# Minibinder design against a bacterial WYL domain-containing protein

Target sequence: MQRQALPPDFEETRDTTAQDLESVPDINLDAVHMLERCMAEYHIAEVDYAEPDDRPATIRIRPAFIRTSKARNLVAWGFPVGADHWIDLRLDRIRDVRDTGEVFQPRW

Starting minibinder: QVTAKDIRVLAGKLMKKYGHDKQVRLYLTDAVEAHGLSSEPSEYNQVLSEKNVKKILKAFNKAVKYAEKVLAAQ

Here is the predicted structure of the unmutated complex.
Amino acid sequence: MQRQALPPDFEETRDTTAQDLESVPDINLDAVHMLERCMAEYHIAEVDYAEPDDRPATIRIRPAFIRTSKARNLVAWGFPVGADHWIDLRLDRIRDVRDTGEVFQPRW
Amino acid sequence: QVTAKDIRVLAGKLMKKYGHDKQVRLYLTDAVEAHGLSSEPSEYNQVLSEKNVKKILKAFNKAVKYAEKVLAAQ
């Protein structure tokens, strides 16, 4: 068999495409491309994030992937350094992303 | 009482164990989103209804059953 059977409840779920990124206003594309690089290289990313009320936060995260949420927001999922829970970050709230160069072992 | 953060902790544990499979990752993140869990960190302490918790856990169990089937085939 060339591939595994799909789950019985498999729904149409899609990854975010480059076209999706270009269709959403207010996304800092340079930051998103850096985040995608960190995902591909397994590097910890340092993300400057605008919380509600535009409060700044800097988050160190092991980024996993970007997808469209059910609310049709583009979100990046990842596991923050020093946290015990998964988070999703709205791409339209990401102000900047820096590649730390620190390699992590994905546990996903 | 189960909070949104508690669900995200459990999702993280399942992601660490089964998340190498892309479909498992999608199922787990869909389950977190499906029942009104906000992406806003300020809302992670929200107590979830028992009904929503049961639905989320059912979706997690489905993802685990799929993941275990995949692992058994390897």
């Amino acid at each position: 068999m060339q591939r595994q059977a799909l789950p019985p409840d498999f729904e149409e779920t899609r990854d975010t495409t480059a076209q999706d990124l270009e269709s959403v206003p207010d996304i800092n594309l340079d930051a998103v491309h850096m985040l995608e690089r960190c995902m591909a290289e397994y590097h910890i990313a340092e993300v400057d994030y605008a919380e509600p009320d535009d409060r700044p936060a800097t988050i160190r995260i092991r980024p996993a992937f970007i997808r469209t949420s059910k609310a049709r927001n583009l979100v990046a999922w990842g596991f923050p350094v020093g946290a015990d829970h998964w988070i999703d970050l709205r791409l339209d709230r990401i102000r900047d992303v820096r590649d730390t160069g620190e390699v992590f072992q994905p546990r996903w | 009482q189960v909070t949104a953060k508690d669900i995200r902790v459990l999702a993280g544990k399942l992601m660490k164990k089964y998340g190498h499979d892309k479909q498992v990752r999608l199922y787990l993140t869909d389950a977190v989103e499906a029942h009104g869990l906000s992406s806003e960190p300020s809302e992670y302490n929200q107590v979830l209804s028992e009904k929503n918790v049961k639905k989320i856990l059912k979706a997690f169990n489905k993802a685990v059953k799929y993941a275990e089937k995949v692992l058994a085939a390897q």

All structures here are predicted, and the binding outcomes are computed from their interfaces rather than measured.

## Contacts along the first two helices

Arginine in place of the binder's Lys16, aspartate in place of Leu26 and glycine in place of Ser39: predicted binding deteriorates sharply versus the reference, which is the starting design. In the reference, Lys16 rests against target Phe79 and Arg107, Leu26 touches target Thr13 and makes a backbone hydrogen bond to Arg67, and Ser39 grazes target Asp88 and Arg90. The variant has no reliable pose, so there are no new contacts to compare.

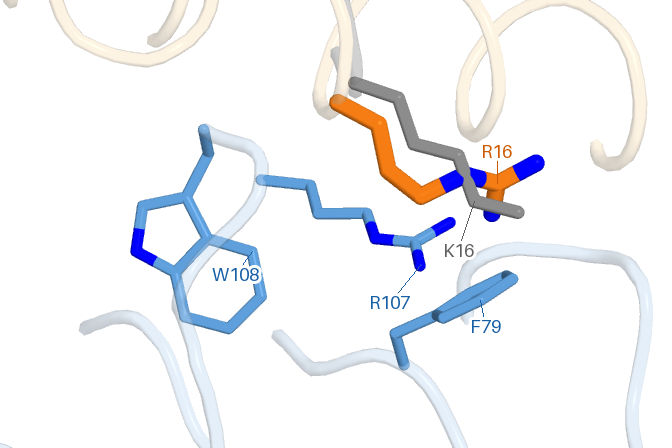
Arginine in place of Lys16, overlaid on the reference pose near target Phe79, Arg107 and Trp108, with the old side chain gray, the new one orange and target residues blue. Each close-up shows one of several predicted models, with close polar atoms joined by dashes; the discussion ignores those that don't recur across predictions.

With serine in place of Gly12, lysine in place of His20 and asparagine in place of Asp30, the binder is predicted to underperform the reference badly, and its placement becomes uncertain. Binder Asp30 has a hydrogen bond to target Thr13 and a salt bridge to Arg67, while the other two only brush target tryptophans. Neutral asparagine cannot form that salt bridge, a plausible cost, though the swaps are not separated.

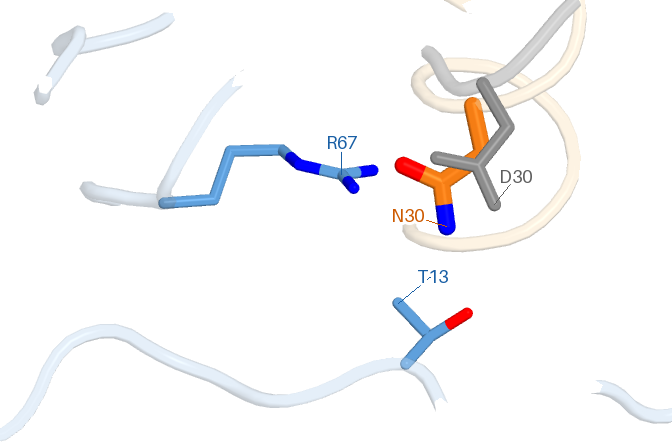
Asparagine in place of Asp30, overlaid on the reference pose beside target Thr13 and Arg67.

Arginine in place of Lys16 with aspartate in place of Leu26 is a large predicted loss for binding. Again no dependable complex emerges. Arginine retains the binder's positive charge near target Arg107, whereas aspartate puts a charge where leucine lay against target Thr13. The latter is the more drastic chemical change and may be the harder to accommodate.

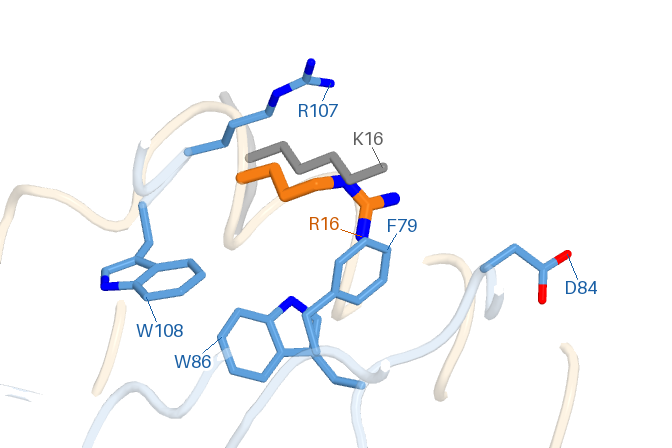
Arginine in place of Lys16, overlaid on the reference pose near target Phe79, Trp86 and Arg107.

## The loop and strand near target Trp86 and Asp88

Glycine in place of Ser39, alone: predicted binding falls far below the reference, with no settled pose. This binder loop residue makes only glancing contact with target Asp88 and Arg90, too little to explain so large a drop.

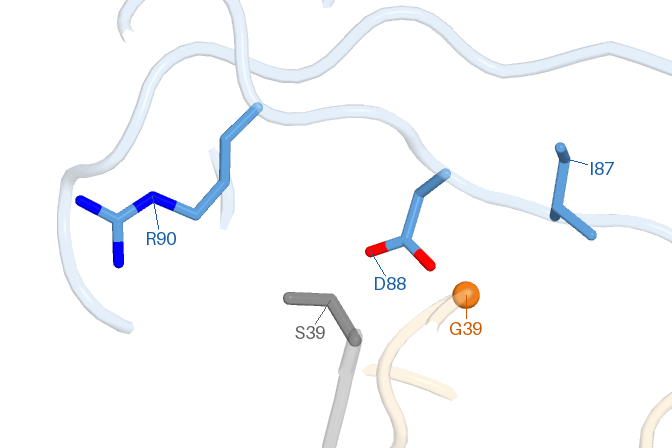
Glycine in place of Ser39, overlaid on the reference pose beside target Ile87, Asp88 and Arg90.

Given valine in place of Arg8, the binder is predicted to underperform the reference by a wide margin and cannot be placed reliably. From the binder's first helix, Arg8 hydrogen bonds to the backbone of target Trp86 and forms a salt bridge with Asp88. Valine's short, nonpolar side chain can do neither, which probably accounts for the result.

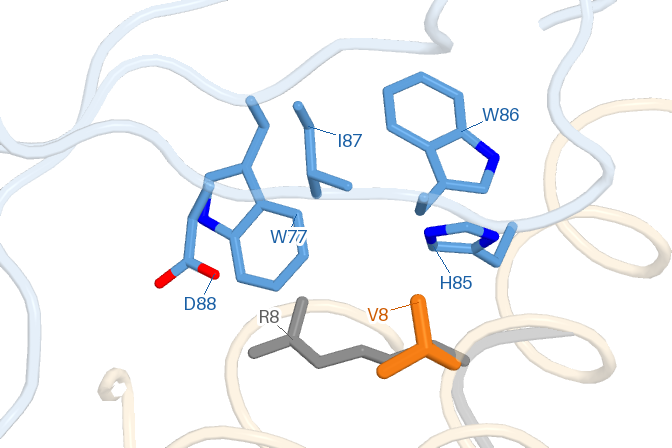
Valine in place of Arg8, overlaid on the reference pose near target His85, Trp86 and Asp88.

Arginine in place of Lys16, glycine in place of Ser39 and glutamine in place of Asn52 together are a predicted gain for binding. Binder Arg16 lies against target Phe79 and Arg107 as lysine did, but the close approach of like charges no longer appears. Gly39 gives up serine's faint contacts, and position 52, in the third helix, stays clear of the target either way.

Easing repulsion may help, yet Arg16 and Gly39 both appeared in poor variants, and the contacts do not show why this combination differs. All three swaps carry forward into the new reference.

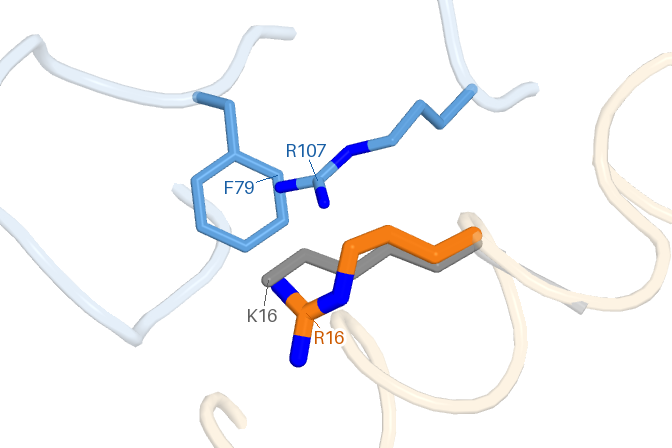
Arginine in place of Lys16, with target Phe79 and Arg107.

Tyrosine in place of Arg8 and alanine in place of Val9: predicted binding deteriorates steeply versus the reference, leaving no trustworthy pose. Tyrosine lacks the charge that pairs binder Arg8 with target Asp88, and alanine offers less surface than valine to target Asp84 and His85. The earlier result at position 8 makes losing arginine the likelier cause.

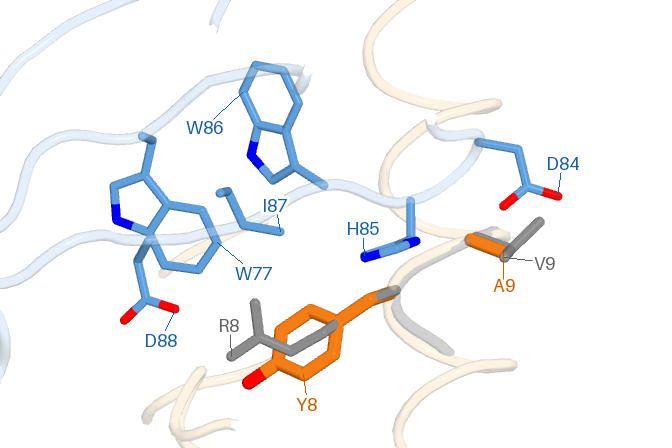
Tyrosine in place of Arg8 and alanine in place of Val9, overlaid on the reference pose near target Asp84, His85, Trp86 and Asp88.

With glycine in place of Ala11, the binder is predicted to outperform the reference. The alanine, in the first helix, has no lasting target contact, while glycine lightly touches target Trp86. Binder Arg8 and Leu28 now also pack against that tryptophan, and binder Asp30 hydrogen bonds to target Thr13. Glycine usually costs helix stability, but removing a methyl group here may let the binder settle more closely around the indole ring. The reference now includes Gly11.

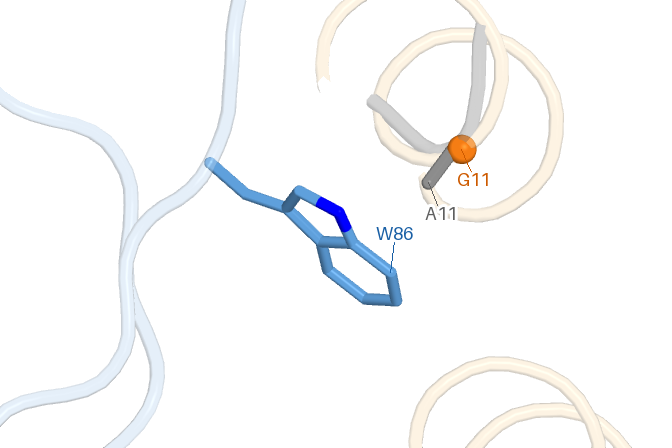
Glycine in place of Ala11, with target Trp86.

Methionine in place of Arg8 is a major predicted loss for binding, and the pose is unresolved. Methionine is long and flexible enough that it might mimic arginine's packing on target Trp86. It cannot donate the hydrogen bond to that residue's backbone or pair with target Asp88, so length alone appears insufficient.

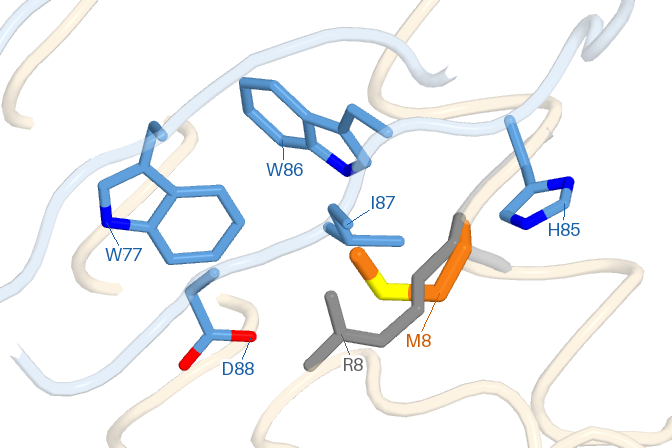
Methionine in place of Arg8, overlaid on the reference pose near target Trp77, Trp86 and Asp88.

## Target Asp15 and Trp86

Methionine in place of both Lys22 and Tyr27: predicted binding drops far below the reference, without a credible pose. In the binder's second helix, Lys22 forms a salt bridge with target Asp15, and Tyr27 lies against target Leu6 and Phe10. The swaps remove a charge and an aromatic ring, and either could weaken the hold on the target's N-terminal stretch.

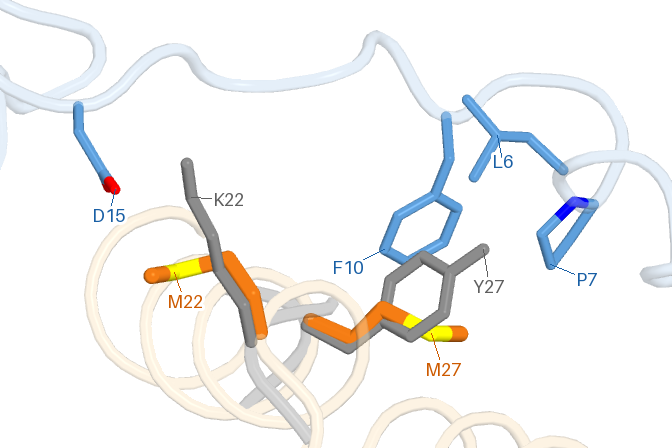
Methionine in place of Lys22 and Tyr27, overlaid on the reference pose near target Leu6, Phe10 and Asp15.

Carrying lysine in place of Arg8 and phenylalanine in place of Gly12, the binder is predicted to underperform the reference severely and finds no clear placement. Lysine keeps the charge facing target Asp88 but lacks arginine's flat, multiply hydrogen-bonding tip. Binder Gly12 just touches target Phe79 and Trp86, so a large ring there may crowd them. Either swap could be responsible.

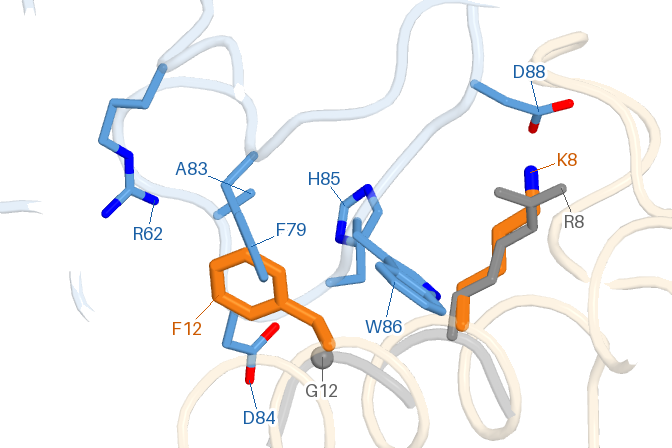
Lysine in place of Arg8 and phenylalanine in place of Gly12, overlaid on the reference pose near target Phe79, Trp86 and Asp88.

Serine in place of Lys22 is a predicted loss for binding. The salt bridge and packing with target Asp15 disappear, and the short serine finds no steady partner. Binder Leu26 also loses its backbone hydrogen bond to target Arg67. New packing of binder Val32 on target Trp86, and of binder Glu33 on target Trp77, apparently does not compensate. As with methionine at this position, the missing charge is a plausible cause.

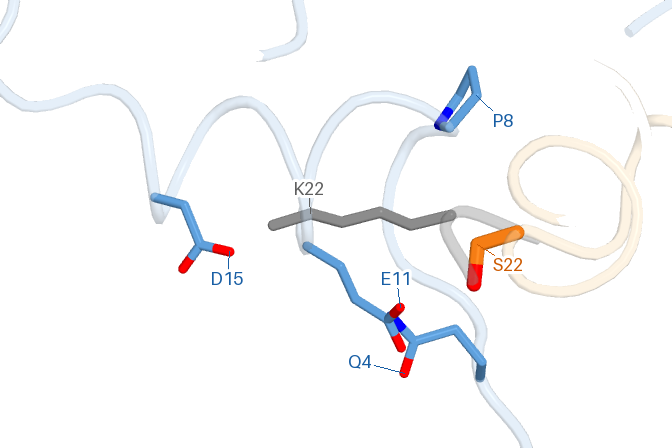
Serine in place of Lys22, with target Gln4, Glu11 and Asp15.

Tyrosine in place of Arg8, alone: predicted binding deteriorates greatly versus the reference, and no firm pose results. Binder Val9 is intact this time, so the swap at position 8 is enough to do the damage. An aromatic ring evidently cannot reproduce arginine's mix of packing and polar contacts with target Trp86 and Asp88.

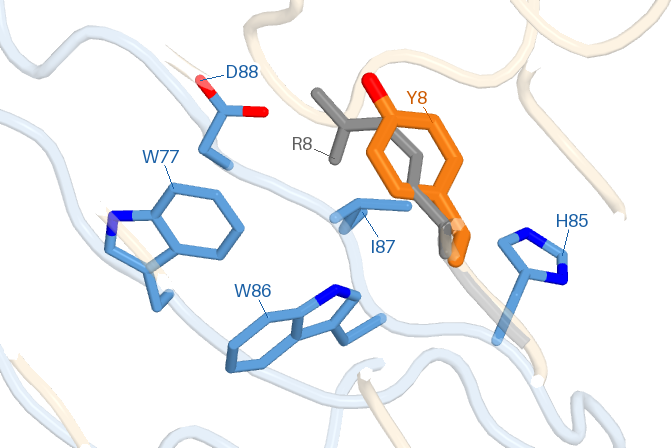
Tyrosine in place of Arg8, overlaid on the reference pose near target His85, Trp86 and Asp88.

## The aromatic patch and its rim

With isoleucine in place of Thr29 and glutamate in place of Tyr44, the binder is predicted to outperform the reference. Thr29, in the second helix, sits against target Phe65, Trp77 and Trp86 and hydrogen bonds to Arg67. Isoleucine trades that bond for packing on Arg67 and keeps both tryptophans, a setting that should suit a larger nonpolar side chain. In the binder's loop, Glu44 only skims target His85, where tyrosine packed on His85 and Ile87.

Elsewhere, binder Met15 reaches target Trp77, and binder Arg16 gains a main-chain hydrogen bond with target Arg107. Binder Arg8 shifts to target His85 and loses its Trp86 and Asp88 contacts, so its salt bridge is not needed in every pose. Neither swap can be credited alone, and both enter the reference.

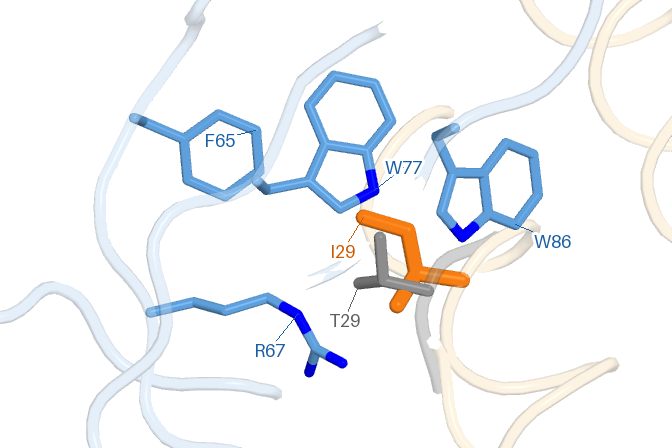
Isoleucine in place of Thr29, with target Phe65, Arg67, Trp77 and Trp86.

Tyrosine in place of Lys13, leucine in place of Ala59 and alanine in place of Gln74 add up to a large predicted loss for binding, with no reliable pose. Binder Lys13 only grazes target Asp84, and the other two make no sustained target contact. The interface does not explain this result, though a disturbance of the binder's own fold is possible.

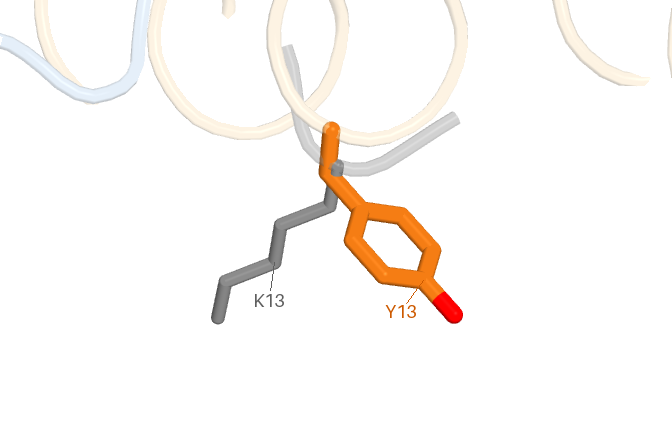
Tyrosine in place of Lys13, overlaid on the reference pose, with no target residue close enough to draw.

Serine in place of Val9: predicted binding improves over the reference. Both residues only brush target Asp84 and His85, and the differences lie elsewhere. Binder Arg8 regains its packing on target Trp86 and its hydrogen bond to that backbone, while binder Arg16 packs on target Arg107. Binder Leu26 and Tyr27 lose contact with target Thr13 and Phe10, respectively. A small polar residue may suit this polar rim and let the helix reseat. The swap is kept.

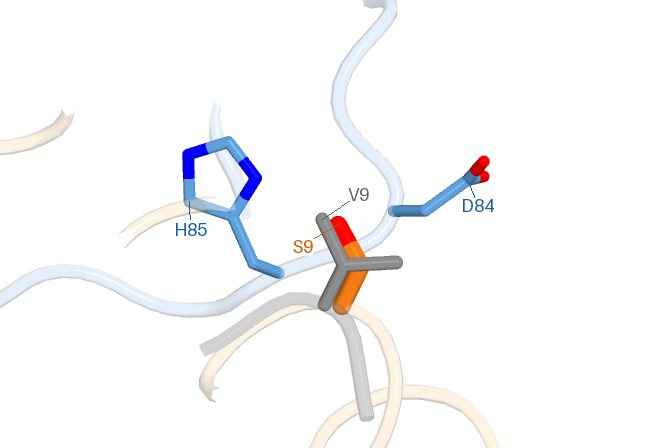
Serine in place of Val9, with target Asp84 and His85.

## What this target wants

The best design is the Ser9 variant, which also carries Gly11, Arg16, Ile29, Gly39, Glu44 and Gln52. It is predicted to bind far better than the starting design, with a confidently modelled interface.

Its sequence: QVTAKDIRSLGGKLMRKYGHDKQVRLYLIDAVEAHGLSGEPSEENQVLSEKQVKKILKAFNKAVKYAEKVLAAQ

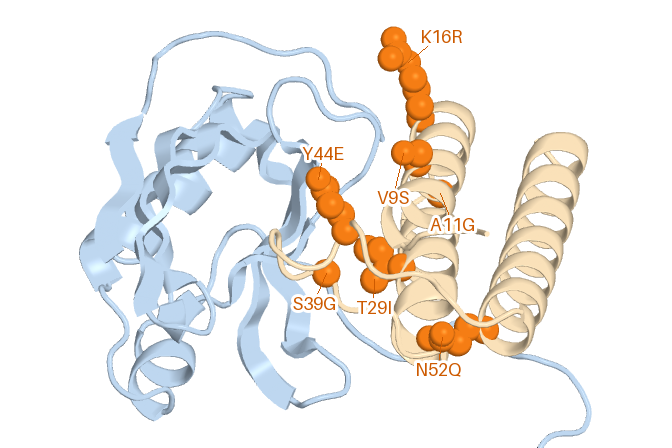
The whole final complex, with the target pale blue, the binder pale orange and side chains that differ from the start as orange spheres.

The predictions favor nonpolar side chains over the target's aromatic patch. Binder Met15 covers target Trp77, Phe79, Trp86 and Trp108, Ile29 meets Trp77 and Trp86, and Val32 adds to the packing on Trp86. Binder Leu26 and Tyr27 rest on target Phe10 and Leu6, respectively.

Arginine at binder position 8 is the clearest preference, packing on target His85 and Trp86 and hydrogen bonding to the Trp86 backbone. Nearby, the predictions favor small residues: serine at 9, glycine at 11 and, less certainly, glycine at 12.

Charged binder residues line the edge, with Arg25 pairing with target Glu12, Asp30 with Lys70, Glu33 with Arg67 and Glu40 with Arg93. In the binder's loop, Gly39 makes a main-chain hydrogen bond with target Asp88, Pro41 nestles against target Tyr49, Ile59, Ile87 and Leu89, and Glu44 hydrogen bonds to target His85. These contacts come from the model and are not shown individually to help.

The predictions argue against replacing binder Arg8, and against removing the charge of Lys22, although its salt bridge is absent from the final model. Aspartate at 26, asparagine at 30 and bulk at 12 are suspect, but appear only alongside other swaps. Context matters too: Gly39 fares badly alone yet belongs to the design with the best predicted binding.